Q: The target is a carbohydrate kinase PfkB domain-containing protein.

Target sequence: MIANEGEIRDISDIDEPEQAACWLLARGPEWVVVTLGARGALLVRADQAVHLPALPAVAADTSGAGDVF

Starting binder: PKHLTFPLTEEFVAHFKEAVKEDASGEEGRKLAERLDKIKEKLKSKDPEKREEAAVGMAKVMIDFDLDAFLKRYPQYANS

Predicted structure:
Amino acid sequence: MIANEGEIRDISDIDEPEQAACWLLARGPEWVVVTLGARGALLVRADQAVHLPALPAVAADTSGAGDVF
Amino acid sequence: PKHLTFPLTEEFVAHFKEAVKEDASGEEGRKLAERLDKIKEKLKSKDPEKREEAAVGMAKVMIDFDLDAFLKRYPQYANS
């Protein structure tokens, strides 16, 4: 199952994404992926939680990228 | 659950692809390697949406490939 932060919060009534994903795991799925927008993605399974941060293209040193977002 | 954080860089993805090529064989290994190539290409973009797509794609690869096999080959990433 894949959901963004808002969707998983709405389904679970839990604000914290990992905690919400753990709640969903108890309901059947073997894994949950929460999309975090600019912060990347969180993969949650019964035995582990993996965070994949989606950093800017250059390690946060894009000081000259004024007209790109 | 154990908490792991991986830097989503082109280098990390390239290392993951090497582990896939060594430990997964046949059509499954080739399909995973192709998915990792596409992820690596998305990481060249400064577009936050492309980088989020790369993160989601990488999470899906980690569903399909044994993370312990990767960490045995690249123990520098086992820092959680």

All structures and binding changes here are computed predictions, not measurements.

Is K2R+L4F a tighter or a looser binder than the start?

A: Tighter, by prediction, so it becomes the parent, the design that further replacements build on. Both strand positions keep their backbone hydrogen bonds to target D47, A49 and H51. F4 rests on target V50 as leucine did, while binder M62 now reaches V50 and binder L8 bonds to target P53. The larger ring may seat the strand better, though neither replacement is tested alone.

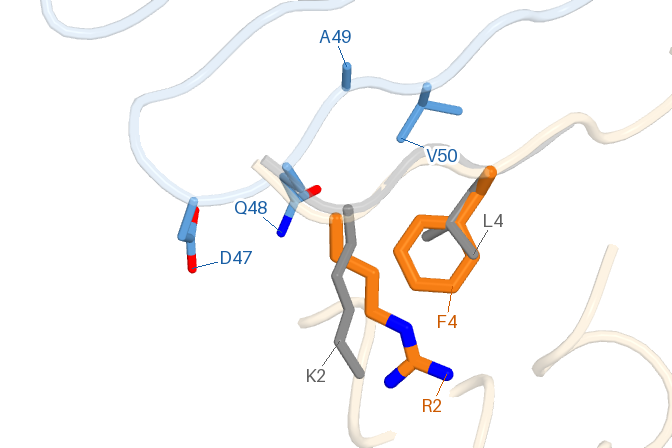
L4F and K2R beside target D47 to V50, with old side chains gray, new ones orange and target residues blue. Each close-up shows one of several predicted models, with close polar atoms joined by dashes; the text goes by what most predictions agree on, which may be fewer bonds.

Q: How would you describe the impact of A55W+L67T?

A: Strongly negative, the prediction says. In helix 3, A55 touches only target G40, whereas tryptophan also meets G37, A38 and A54, probably crowding a close fit. Binder E52 loses target G37, and T67 in helix 4 gives up a faint contact with target V50.

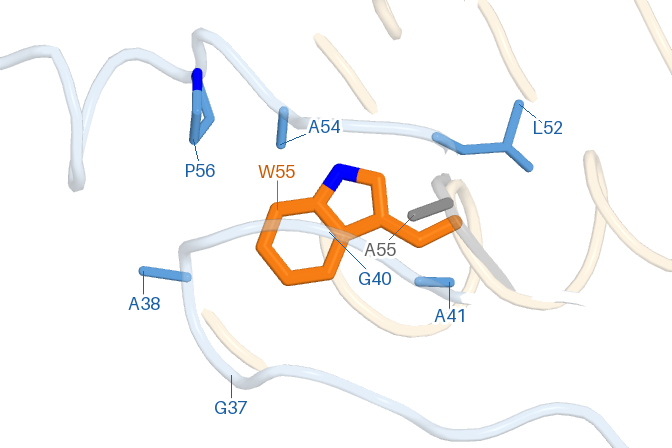
A55W among target G37, A38, G40 and A54.

Q: Say what P1L+F6I+A59M does to the interaction.

A: It is predicted to loosen it greatly. L1 adds target A49, but I6 loses the ring's packing against target V50 and L52. M59 extends beyond target V33 to A41, L42, L43 and L52, perhaps wedging helix 3 outward.

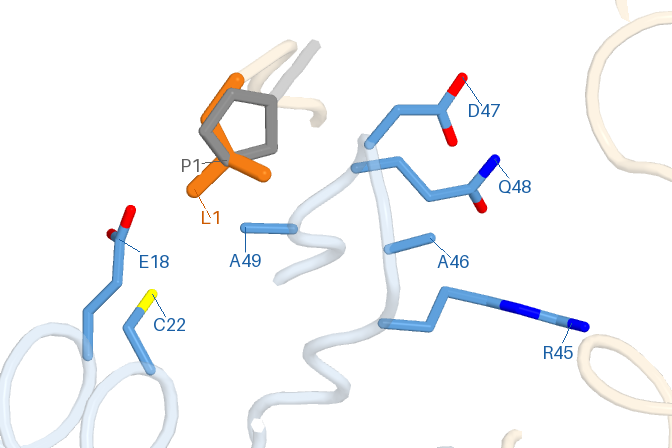
P1L near target D47, Q48 and A49.

Q: What does M58Q+I63Y do to binding?

A: It sharply weakens modelled binding, and the pose shifts. Q58 still meets target L52, but offers a polar amide to a hydrophobic side chain. Y63 keeps target W31 and bonds to R45 but loses L43, suggesting an awkward fit for the ring.

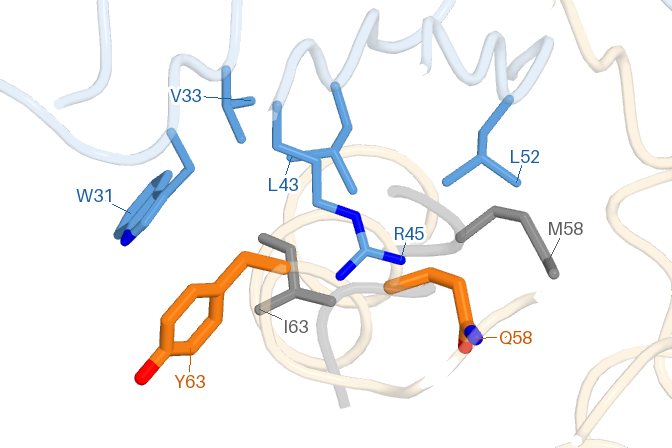
I63Y and M58Q with target W31, L43, R45 and L52.

Q: Is P48Q+I63A+D68N tighter or looser than the parent?

A: It is predicted to be tighter and becomes the new parent. Where proline only grazed target A38, binder Q48 hydrogen-bonds to the backbone of target A54. Position 68, previously without a steady partner, bonds to the target's own Q48. A63 retains target W31 and L43 and adds a backbone bond to R45. These gains may outweigh the lost bonds to target P53 and G37, but the credit cannot be divided.

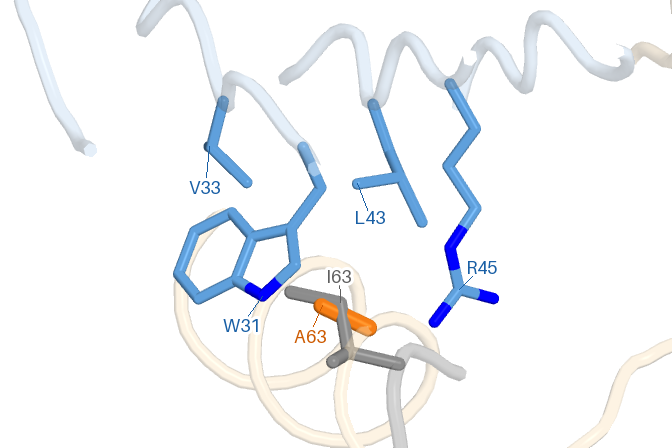
I63A facing target W31, V33, L43 and R45.

Q: What is the impact of F4M+F6Y+A63V?

A: Very negative, as computed. M4 trades target V50 for Q48, while Y6 and V63 keep their predecessors' partners. The contacts do not explain so large a drop.

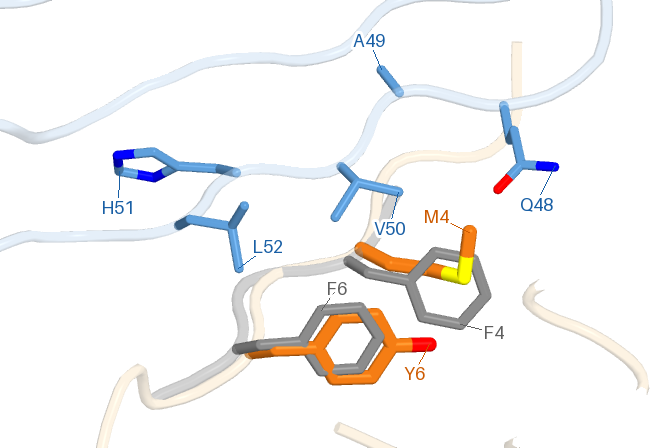
F4M and F6Y along target Q48 to L52.

Q: Say what L8M+M62Q+F65N does to the interaction.

A: It is expected to loosen it severely, and no reliable pose emerges. The parent's loop residues L8 and F65 only skim the target, whereas its M62 lies against target V50 and L52. Making that contact polar is a plausible cause.

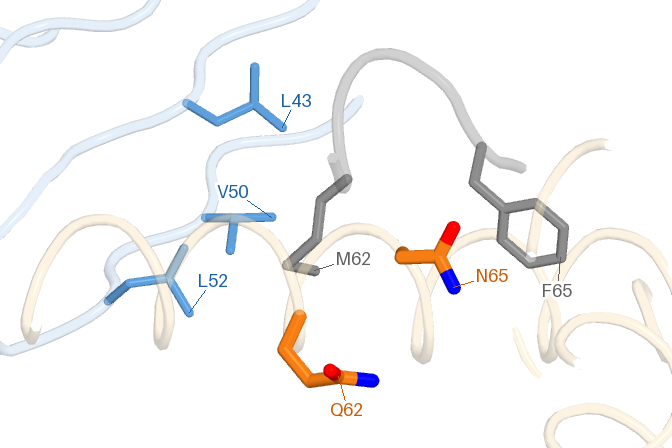
M62Q and F65N laid onto the parent's pose, near target L43, V50 and L52.

Q: What does Q48W+R51W+E52A do to binding?

A: It greatly weakens predicted binding. The parent's three helix residues hydrogen-bond to the target backbone at A54, L55 and A38, and all those bonds disappear. The tryptophans lie against these loops, but their bulk apparently makes a poor substitute.

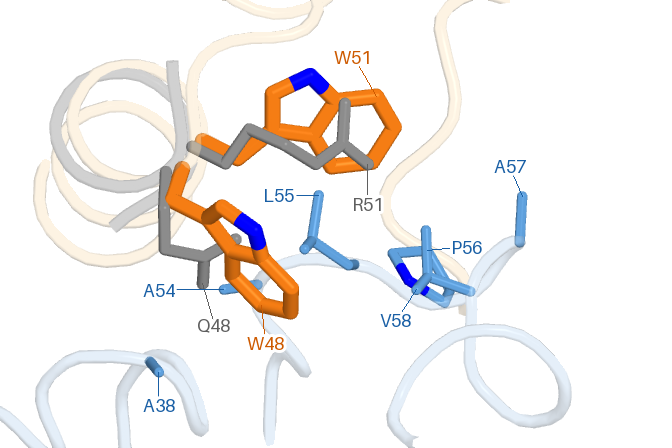
R51W and Q48W near target A38, A54, L55 and P56.

Q: Is F12M+R51E+L67R tighter or looser?

A: Far looser in the prediction, with the binder's placement uncertain. Binder R51 bonds to the backbone of target L55, and glutamate could not donate such a bond. Adding charge at binder 67, beside target Q48, or disturbing helix 1 at F12 might also matter.

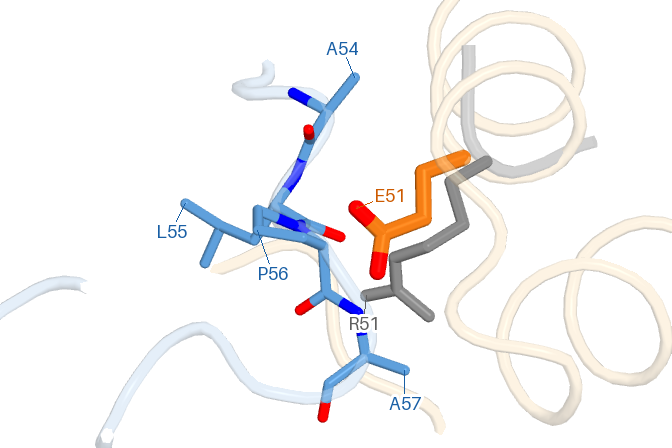
R51E laid onto the parent's pose, beside target A54 to A57.

Q: How would you describe the impact of H3W+F4Y+R51K?

A: Negligible, by prediction, so the parent stays. W3 loses the hydrogen bond to target E18 but gains packing on L42 and H51. Y4 moves from target V50 to Q48, and K51 touches target A54 instead of L55 and A57. Gains and losses may cancel.

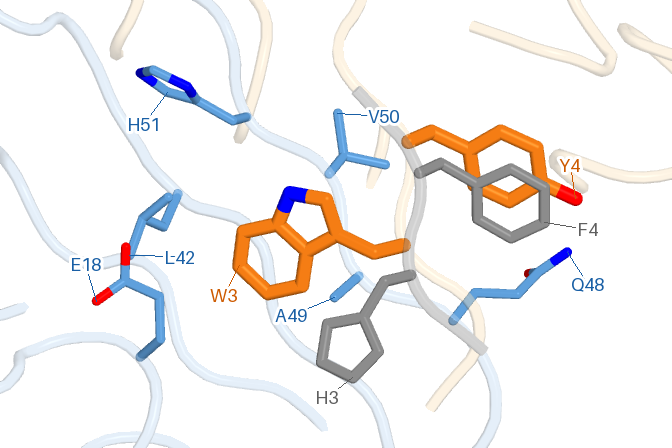
H3W and F4Y with target E18, L42 and Q48 to H51.

Q: Say what F4M+F12H+F65D does to the interaction.

A: It loosens the modelled interaction considerably. M4 keeps its contacts, H12 loses a light touch on target L52, and D65 makes a backbone bond to target R45. Binder M62 also leaves target L52. Removing three phenylalanines may unsettle the binder's own packing.

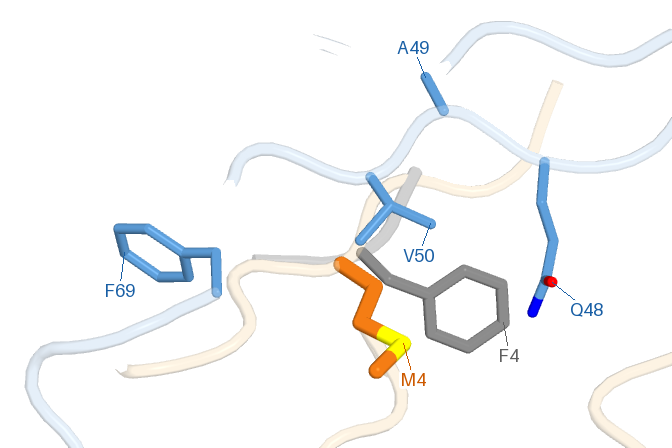
F4M near target Q48, A49, V50 and F69.

Q: What does K46R+E52R do to binding?

A: Nothing notable; predicted binding holds and the parent is kept. Loop position 46 loses only a marginal contact with target A57. R52 still lies on target G37 and A38 without glutamate's hydrogen bond, so neither that bond nor the negative charge seems essential.

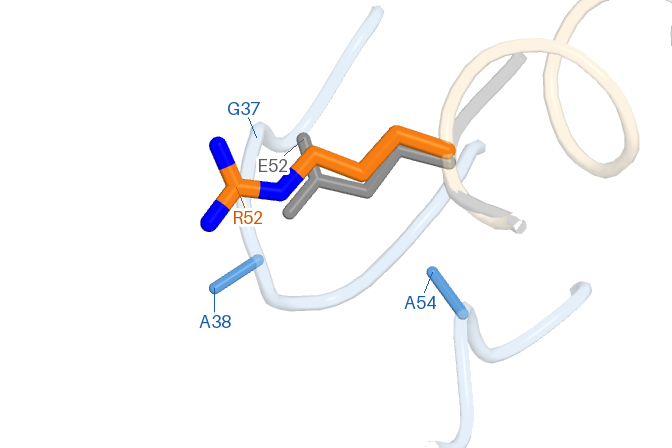
E52R beside target G37, A38 and A54.

Q: Is F4M+L67N+N68T tighter or looser?

A: Much looser, as modelled. M4 leaves target V50 for Q48. N67 swaps packing on target Q48 for a hydrogen bond, while T68 loses its bond there. Every mutant containing F4M has fared badly, which casts suspicion on it without isolating it.

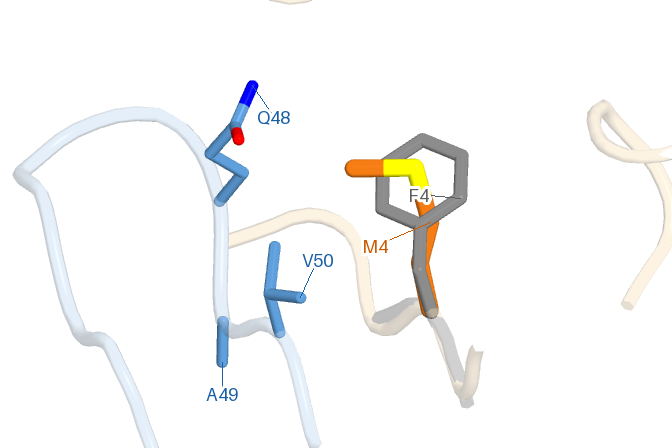
F4M beside target Q48, A49 and V50.

Q: What is the impact of A59Y+L67A?

A: Heavily negative in the prediction, leaving no dependable pose. Binder A59 sits against target V33, where tyrosine probably lacks room, consistent with the mutant containing A59M. Shortening binder L67 could also cost its packing on target Q48.

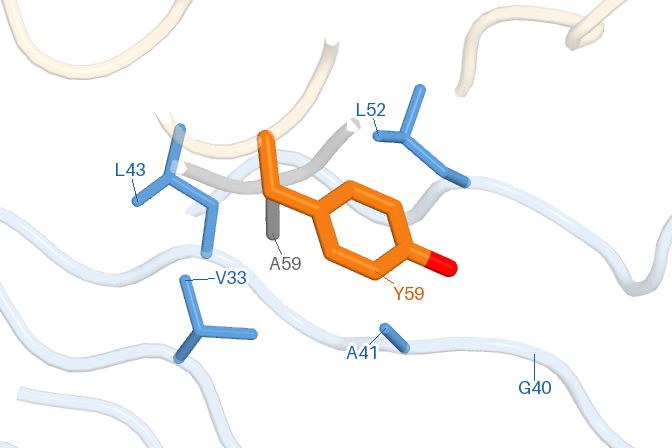
A59Y among target V33, A41, L43 and L52.

Q: Say what R2Q+E52Q does to the interaction.

A: The computed interaction holds, and the parent remains. Q2 preserves the backbone bonds to target D47 and A49. Q52 loses the bond to target A38 but still covers G37, A38 and A54, which appears sufficient.

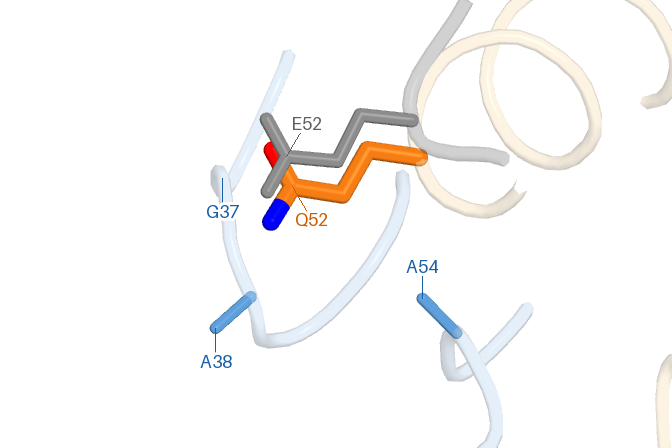
E52Q next to target G37, A38 and A54.

Q: What does R2H+Q48A do to binding?

A: Predicted binding stays level, so neither replacement is carried forward. H2 makes the same backbone bonds as arginine. Binder A48 cannot bond to target A54 as glutamine did, suggesting that bond contributes little.

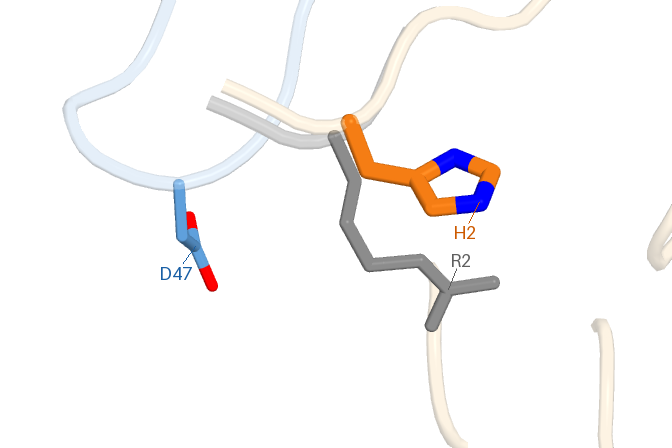
R2H beside target D47.

Q: Is P1I+R2L+H3T tighter or looser?

A: It is expected to be far looser. I1 and L2 keep the old contacts, and T3 still bonds to target E18 but no longer packs on E18 or A49. Since the mutant with W3 held steady, a ring may help there, though losing proline could matter too.

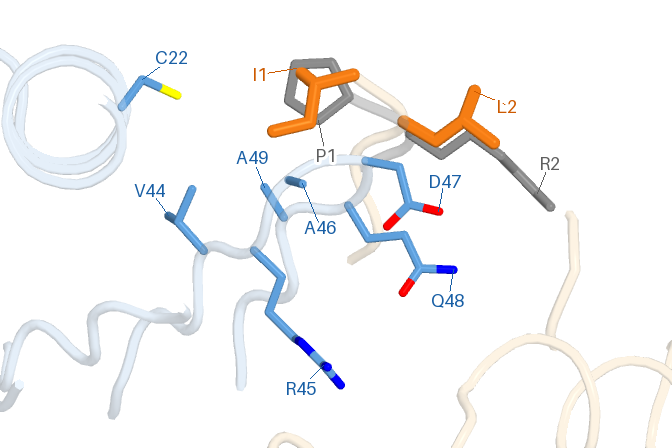
P1I and R2L near target C22, D47, Q48 and A49.

Q: Which design is best overall?

A: The one carrying K2R+L4F+P48Q+I63A+D68N, predicted to bind far better than the start, with a confidently modelled interface.

Its sequence: PRHFTFPLTEEFVAHFKEAVKEDASGEEGRKLAERLDKIKEKLKSKDQEKREEAAVGMAKVMADFDLNAFLKRYPQYANS

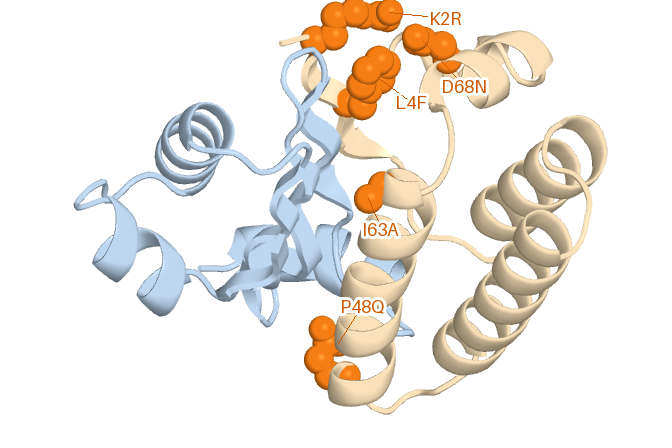
The whole final complex, with the target pale blue, the binder pale orange and side chains that differ from the start as orange spheres.

Q: What does this target want from a binder?

A: The predictions favor a strand whose positions 2, 4 and 6 pair with the backbone of target D47, A49 and H51. Position 2 accepts several polar side chains, while rings seem preferred at 3, 4 and 6, with binder F4 and F6 covering target V50.

In helix 3 they favor small residues at 55, 59 and 63, facing target G40, V33 and W31, and hydrophobic methionines at 58 and 62 against target L52. Around the edge, binder R51 bonds to target L55, and binder L67 and N68 hold target Q48; binder 48 and 52 are more forgiving.

Because replacements always come in groups, these preferences are inferred. They argue against bulk at the three alanines, polar residues at 58 and 62, methionine at 4, and removing the polar side chains at 48, 51 and 52 together.